The starting design is an antibody Fv directed at the double-stranded RNA-binding (DRBM) domain of bovine interferon-inducible double-stranded RNA-dependent protein kinase activator A.

Target sequence: TPIQVLHEYGMKTKNIPVYECERSDVQIHVPTFTFRVTVGDITCTGEGTSKKLAKHRAAEAAINILKA

Starting design: VH: EVQLVESGGGLVQPGGSLRLSCAASGFTIRRSDMNWVRQAPGKGLEWVGEILNNRSRPTTHYAESVKGRFTISRDDSKNSLYLQMNSLKTEDTAVYYCAREADWYYYDDGDDDGLDPWGQGTTVTVSS VL: DIVMTQTPLSLSVTPGQPASISCKSSQSLVNEYGTTYLNWVLQKPGQSPQRLIYELSNRASGVPDRFSGSGSGTDFTLKISRVEAEDVGVYYCMQDMQLPTFGQGTKLEIK

Computed backbone of the complex, before any changes:
Amino acid sequence: TPIQVLHEYGMKTKNIPVYECERSDVQIHVPTFTFRVTVGDITCTGEGTSKKLAKHRAAEAAINILKA
Amino acid sequence: EVQLVESGGGLVQPGGSLRLSCAASGFTIRRSDMNWVRQAPGKGLEWVGEILNNRSRPTTHYAESVKGRFTISRDDSKNSLYLQMNSLKTEDTAVYYCAREADWYYYDDGDDDGLDPWGQGTTVTVSS
Amino acid sequence: DIVMTQTPLSLSVTPGQPASISCKSSQSLVNEYGTTYLNWVLQKPGQSPQRLIYELSNRASGVPDRFSGSGSGTDFTLKISRVEAEDVGVYYCMQDMQLPTFGQGTKLEIK
Repeated sequence: TPIQVLHEYGMKTKNIPVYECERSDVQIHVPTFTFRVTVGDITCTGEGTSKKLAKHRAAEAAINILKA
Repeated sequence: EVQLVESGGGLVQPGGSLRLSCAASGFTIRRSDMNWVRQAPGKGLEWVGEILNNRSRPTTHYAESVKGRFTISRDDSKNSLYLQMNSLKTEDTAVYYCAREADWYYYDDGDDDGLDPWGQGTTVTVSS
Repeated sequence: DIVMTQTPLSLSVTPGQPASISCKSSQSLVNEYGTTYLNWVLQKPGQSPQRLIYELSNRASGVPDRFSGSGSGTDFTLKISRVEAEDVGVYYCMQDMQLPTFGQGTKLEIK
């Protein structure tokens, strides 16, 4: 998963990813969570209908930056 | 050793208020989403609510049965979690547990989930 | 809310025999990355709940390999290959795909 891939990268580089919730709106028709991941100097966000999905998407965004 | 210890339970009349505390040791709660779960006498587990780890504005979510009456807060500098219970009803009688959402940050697995650890629980009795 | 339904609610097993507990969710617990948000929790008599299985099939640290979890997106099973006296307690399935919810619990007793 993206979280596992980013975790492995962080272990190798001594920059353990940190995830924090920026927004959550569980009172609307479709719940929405936004999580921010910080790994070294990189900060990305992801949005999803669950906390874990939002974290996965944030991790995927960070991985895409690291590949660039 | 990773541990959670609840306190503040007791006997209270319907309509009353009570504040529970949960002290963490062996880890810092700053990076963790924290949860309250309760268990009525002879009944199963019921999730009460959570407070997420965020720096500027703690995000909280509650079960419908307690929404508007209970408030979860955290004090990361004291490594502690709180549950303020207002307008208590007899249905709120239960053992209240705090629990940490398991996270790769503390386990080195890179993928972890569920609630771990759980505290020992503190008993709240709402009775006339 | 996602409703979790356990069967049976009570189970009496001869030591050394297998046990199986079923849990069904009202919605799929699988995300687009293949993660299944199904957990099993054990509460032994007089004790606090403890994590048993997370993400469908992963045993928590210290959990014997006689415990295994499996399932699909909505149908889940906890198996104990050989029940021991220390396995007595109440077993709960729990989902954390959305706001967490628990099954009703299955009480395991020794005959």

All structures are predicted, and every binding outcome is computed from them, not measured. Numbering is sequential along each chain.

Heavy-chain Asp33, Glu50 and Glu101 form salt bridges with target Lys51, while heavy-chain Asp113 and light-chain Glu55 pair with target Lys52. Light-chain Tyr33 lies against the same helix and hydrogen-bonds to target Glu60. CDR-H2 meets the strand around target Cys21, and heavy-chain Trp104 covers target Ile3, His7 and Tyr19. Each step is compared with the reference, the best design so far.

After heavy-chain Glu101→Asp + Asp113→Glu, the predicted affinity is about the same. Both CDR-H3 acids keep their salt bridges, to target Lys51 and Lys52 respectively, suggesting that the flexible lysines accommodate either length. The starting design remains the reference.

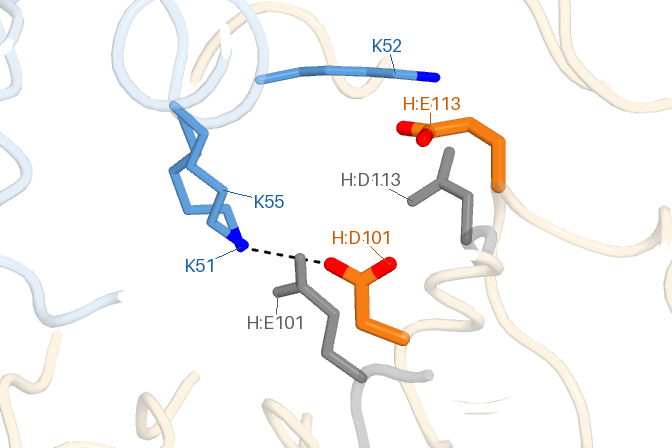
Heavy-chain Glu101→Asp + Asp113→Glu near target Lys51, Lys52 and Lys55, with old side chains gray, new ones orange and target residues blue. Only one of the repeated predictions is pictured each time, with dashes for its possible hydrogen bonds; the text counts only contacts that most of the models share.

The binder with heavy-chain Trp104→Tyr should bind about as avidly as the reference. The smaller ring still covers target Ile3, His7 and Tyr19 and adds a hydrogen bond to the target Pro17 backbone. Either aromatic seems to fit, and tryptophan stays.

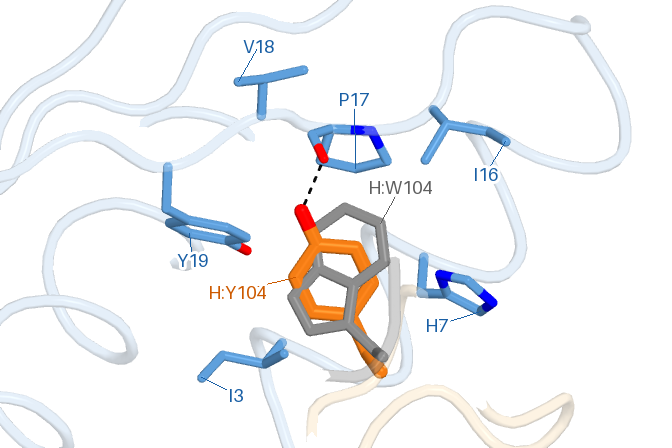
Heavy-chain Trp104→Tyr with target Ile3, His7, Pro17 and Tyr19.

Introducing heavy-chain Asp109→Tyr + light-chain Thr35→Glu raises the predicted affinity. Both old residues only graze the target. The tyrosine now rests on target His7, while the glutamate meets target Thr1 and hydrogen-bonds to target His56. Longer reach may outweigh the loss of a backbone hydrogen bond from heavy-chain Asp112 to target Lys52, though neither substitution can be credited alone. Both enter the reference.

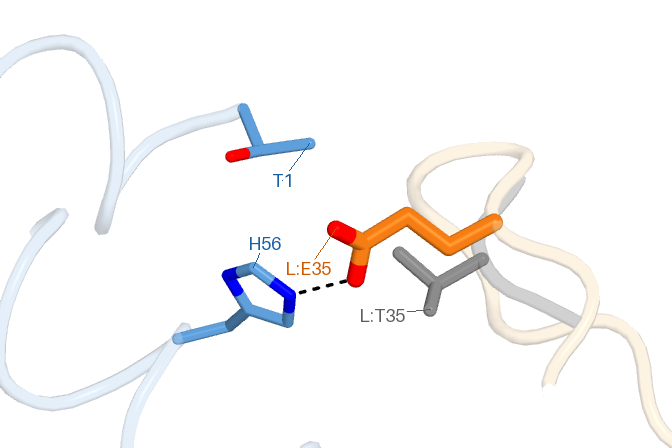
Light-chain Thr35→Glu with target Thr1 and His56.

According to the prediction, heavy-chain Leu52→Met makes the binder no better or worse at holding the target. Methionine keeps leucine's contacts with target Cys21 and Lys51 and reaches target Phe35, while heavy-chain Tyr109 slips off target His7. Leucine is retained.

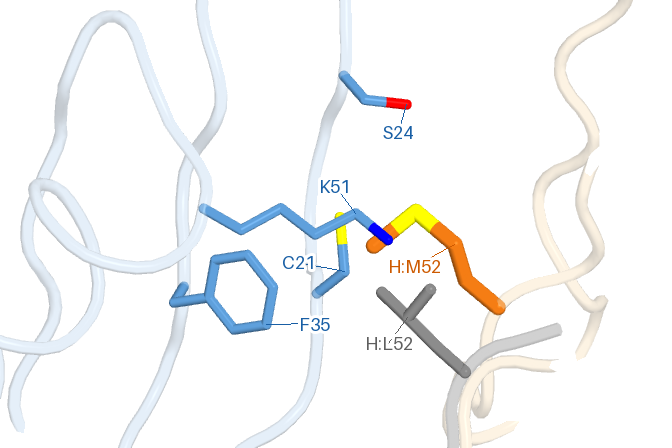
Heavy-chain Leu52→Met with target Cys21, Phe35 and Lys51.

After light-chain Asn31→Asp, the computed affinity is higher. The CDR-L1 asparagine only brushes target His56, whereas aspartate sits against target Leu53, and light-chain Tyr33 contacts target Arg57 in this model. Negative charge plausibly suits this basic helix, although the aspartate forms no salt bridge. The substitution is carried forward.

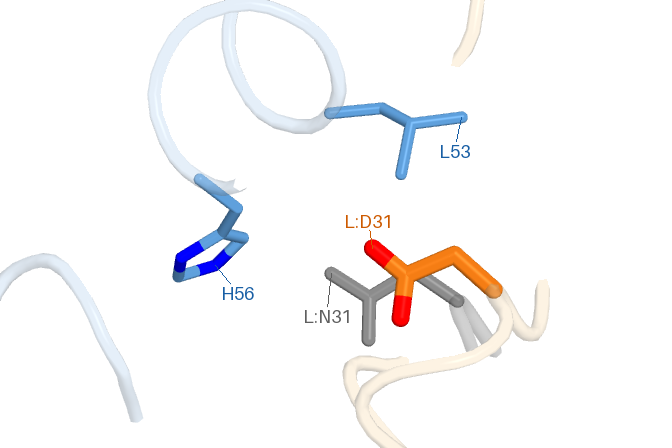
Light-chain Asn31→Asp with target Leu53 and His56.

The binder with heavy-chain Asp113→Tyr + light-chain Tyr37→Asn is expected to bind less avidly than the reference. The heavy-chain position trades its salt bridge to target Lys52 for simple packing. The light-chain position hydrogen-bonds to that lysine but gives up its bond to target Ser50. Either loss could be responsible, and the pair is dropped.

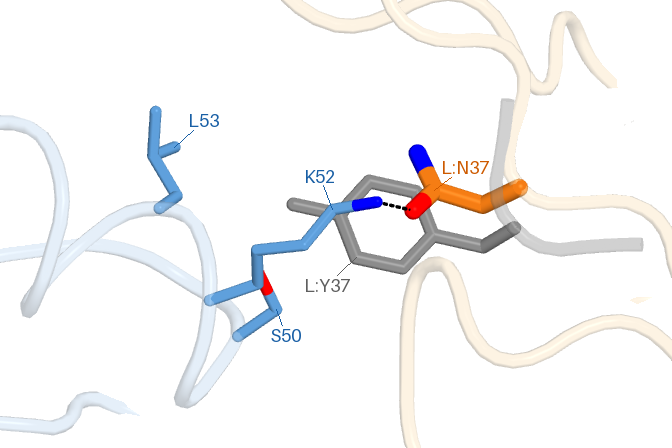
Light-chain Tyr37→Asn with target Ser50, Lys52 and Leu53.

Introducing heavy-chain Asp103→Tyr leaves the predicted affinity about level. Aspartate has no stable contact, and tyrosine reaches target Lys55 with a hydrogen bond. That bond brings no evident benefit, so the reference stands.

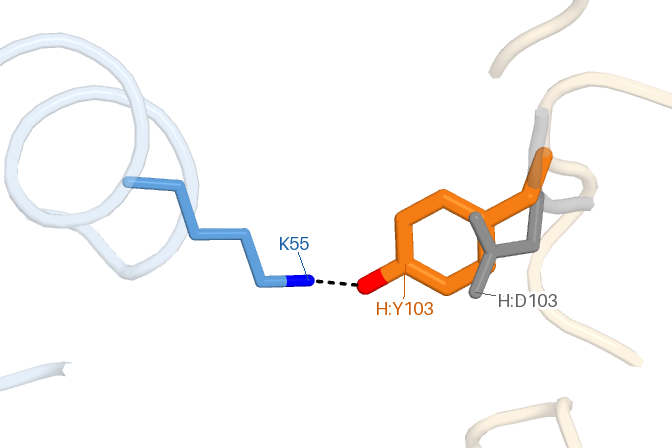
Heavy-chain Asp103→Tyr with target Lys55.

In the prediction, heavy-chain Leu52→Gln + Ser56→Leu makes the binder worse at holding the target. Glutamine touches target Cys21 but no longer target Lys51, and position 56 loses its faint contact with target Glu20. Heavy-chain Asn54 also stops packing against target Cys21. Poorer nonpolar packing by CDR-H2 may be the cause, and neither substitution is kept.

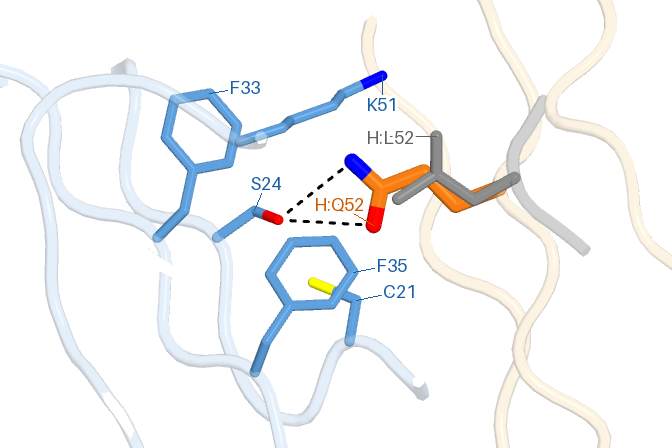
Heavy-chain Leu52→Gln with target Cys21, Phe33, Phe35 and Lys51.

After heavy-chain Asp33→Trp, the modelled affinity is essentially unchanged. A CDR-H1 salt bridge to target Lys51 gives way to packing against target Phe35, Lys51 and Lys55. The added surface may offset the lost charge pair. Aspartate stays.

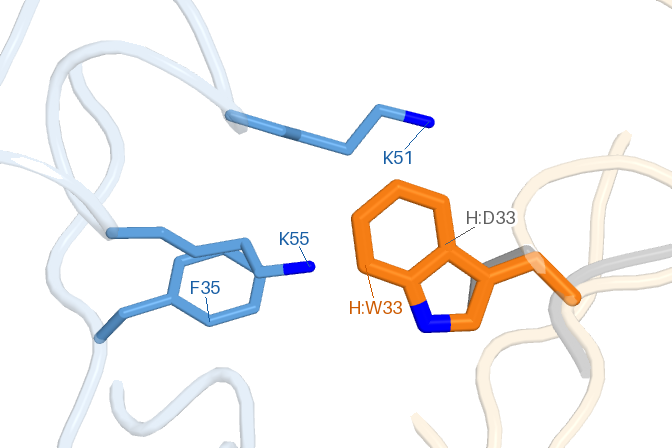
Heavy-chain Asp33→Trp with target Phe35, Lys51 and Lys55.

The binder with heavy-chain Asn54→Leu is predicted to bind less avidly than the reference. Asparagine touches target Cys21 and hydrogen-bonds to its backbone, whereas leucine cannot make that bond and finds no lasting contact. The strand appears to need a polar partner, and asparagine is retained.

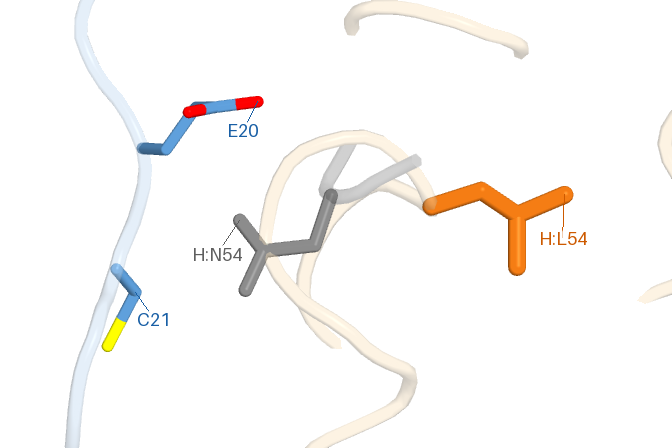
Heavy-chain Asn54→Leu with target Glu20 and Cys21.

Introducing heavy-chain Leu52→His + light-chain Tyr33→Arg sharply lowers the predicted affinity. Histidine keeps leucine's contacts and adds target Phe33, which heavy-chain His61 releases. Arginine forms a salt bridge with target Glu60 but lacks the ring's packing against target Pro2, Arg57 and Glu60. Its charge may also suit the basic helix poorly, although the substitutions are not separated. Both are discarded.

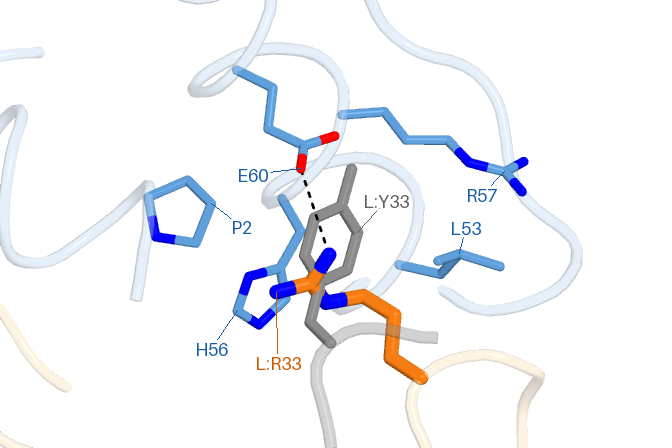
Light-chain Tyr33→Arg with target Pro2, Leu53, His56, Arg57 and Glu60.

According to the prediction, heavy-chain Asn54→Glu + Trp104→Glu leaves the binder about as good at holding the target. Neither glutamate engages it, so the old contacts with target Cys21, Ile3 and His7 disappear. Heavy-chain Ser56 takes over the hydrogen bond to the target Cys21 backbone, which may compensate. The contacts do not explain why losing tryptophan is tolerated. The reference is unchanged.

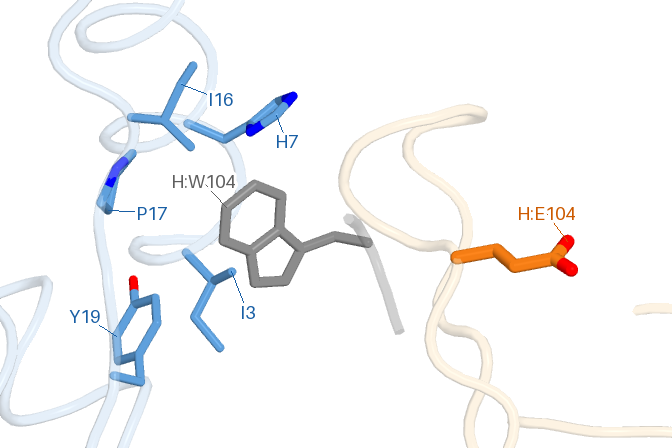
Heavy-chain Trp104→Glu with target Ile3, His7 and Tyr19.

After heavy-chain Thr59→Ser + light-chain Tyr33→Ala, the computed affinity is far lower. Serine, like threonine, only skims the target. Alanine gives up the ring's broad packing and the bond to target Glu60, scarcely reaching target Leu53, and light-chain Glu35 loses its bond to target His56. The missing ring is the likelier cause, though it is not isolated. The pair is not kept.

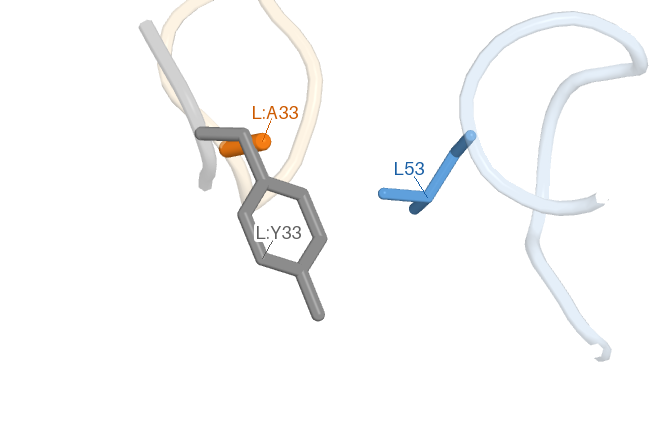
Light-chain Tyr33→Ala near target Leu53, with the old binder laid onto the new pose.

The binder with heavy-chain Tyr109→Leu is expected to bind about as avidly as the reference. Leucine loses the contact with target His7 and makes no other, which suggests that this contact contributes little. The reference stands.

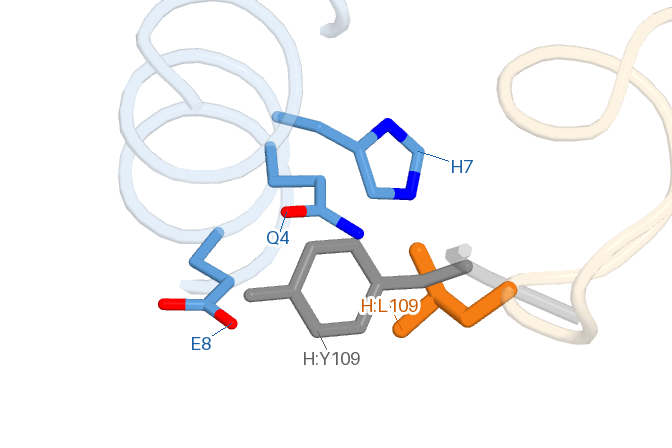
Heavy-chain Tyr109→Leu with target Gln4, His7 and Glu8.

Introducing light-chain Tyr33→Lys + Tyr37→Asp lowers the modelled affinity. Lysine retains only target His56 from the ring's footprint. Aspartate loses the bond to target Ser50 and pairs with target Lys52, while light-chain Glu35 lets go of that lysine and its bond to target His56. The new salt bridge thus seems merely to replace another. Both tyrosines stay.

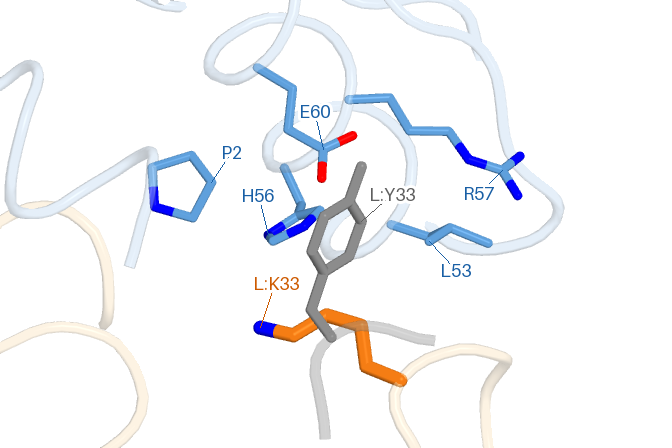
Light-chain Tyr33→Lys with target Pro2, Leu53, His56, Arg57 and Glu60.

In the prediction, heavy-chain Glu101→Gln + Tyr109→Asp makes the binder better at holding the target. The contacts do not explain this: neither new residue engages the target steadily, the target His7 contact at position 109 goes, and target Lys51 loses its salt bridges to heavy-chain positions 101 and 33. Only heavy-chain Thr59 gains a contact, with target Cys21. Less crowding of acids around the lysine is one possibility. The pair enters the reference, restoring the original residue at 109.

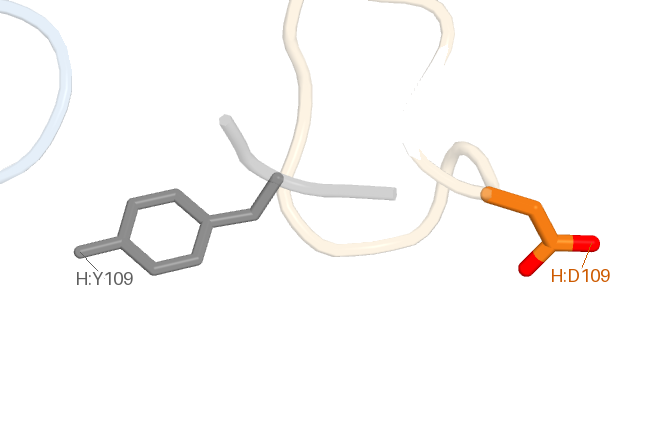
Heavy-chain Tyr109→Asp, with the old binder laid onto the new pose and no target residue near enough to draw.

After light-chain Tyr33→Trp, the predicted affinity is lower. Tryptophan touches target Pro2, His56 and Glu60 but loses the hydrogen bond to that glutamate and the packing against target Leu53. An aromatic ring alone appears insufficient, pointing to tyrosine's size and hydroxyl. Tyrosine is retained.

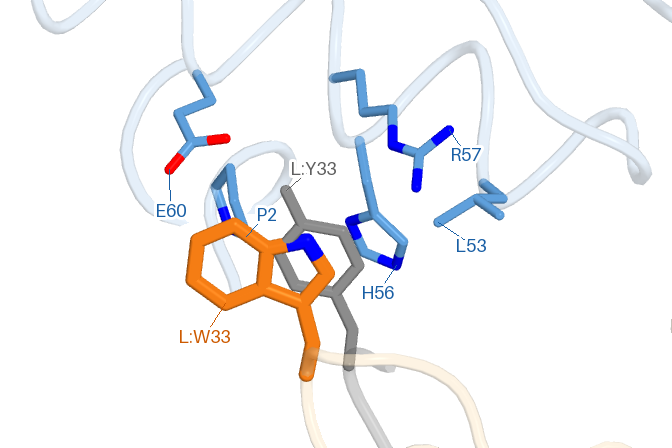
Light-chain Tyr33→Trp with target Pro2, Leu53, His56, Arg57 and Glu60.

The binder with light-chain Glu35→Tyr + Gln98→Leu is predicted to bind less avidly than the reference. In CDR-L3, leucine rests on target Pro31 as glutamine does. Tyrosine still touches target Lys52 but forfeits the salt bridge to it and the hydrogen bond to target His56, probably the costlier change. Neither substitution is adopted.

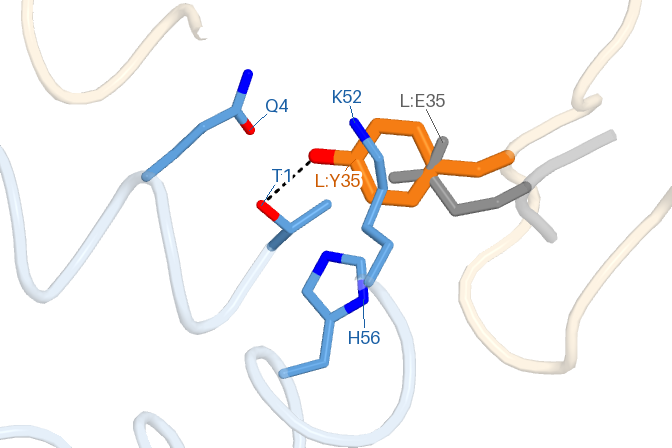
Light-chain Glu35→Tyr with target Thr1, Gln4, Lys52 and His56.

The best design overall carries heavy-chain Glu101→Gln and light-chain Asn31→Asp + Thr35→Glu. It is predicted to bind far better than the starting design, with moderate confidence in the modelled interface.

Final design: VH: EVQLVESGGGLVQPGGSLRLSCAASGFTIRRSDMNWVRQAPGKGLEWVGEILNNRSRPTTHYAESVKGRFTISRDDSKNSLYLQMNSLKTEDTAVYYCARQADWYYYDDGDDDGLDPWGQGTTVTVSS VL: DIVMTQTPLSLSVTPGQPASISCKSSQSLVDEYGETYLNWVLQKPGQSPQRLIYELSNRASGVPDRFSGSGSGTDFTLKISRVEAEDVGVYYCMQDMQLPTFGQGTKLEIK

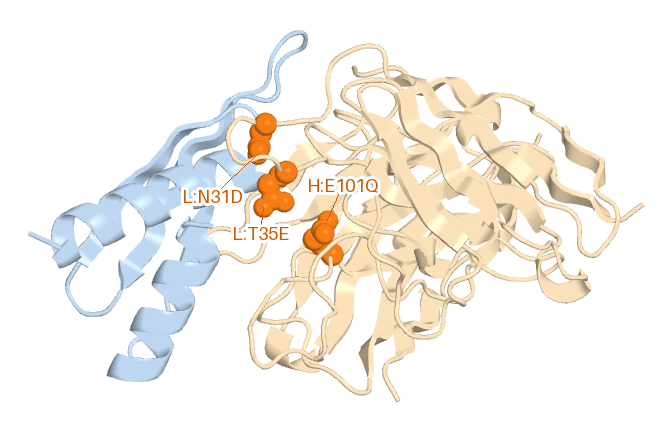
The final complex, with the target pale blue, the binder pale orange and side chains that differ from the start as orange spheres.

The predictions favor an acidic CDR-L1 built around a tyrosine, facing the target's basic helix. Light-chain Tyr33 covers target Pro2, Leu53 and His56 and hydrogen-bonds to target Glu60. Around it, light-chain Asp31 meets target Leu53, light-chain Glu32 pairs with target Arg57, and light-chain Glu35 links target Lys52 and His56. Heavy-chain Asp113 and light-chain Tyr37 give target Lys52 further charge pairing and aromatic packing.

Along the target's strands, the predictions favor a nonpolar side chain at heavy-chain position 52 and a hydrogen-bonding partner for the target Cys21 backbone, here heavy-chain Asn54. Target Lys51 keeps its salt bridge to heavy-chain Glu50 but does not appear to need more acids, and heavy-chain positions 33, 103, 104 and 109 tolerate change. The main thing to avoid is replacing light-chain Tyr33, since every design lacking it is predicted to bind less well. Leaving the target Cys21 backbone unpartnered is also disfavored, as, on the evidence of paired substitutions, are polar residues at heavy-chain position 52 and removal of the acids around target Lys52.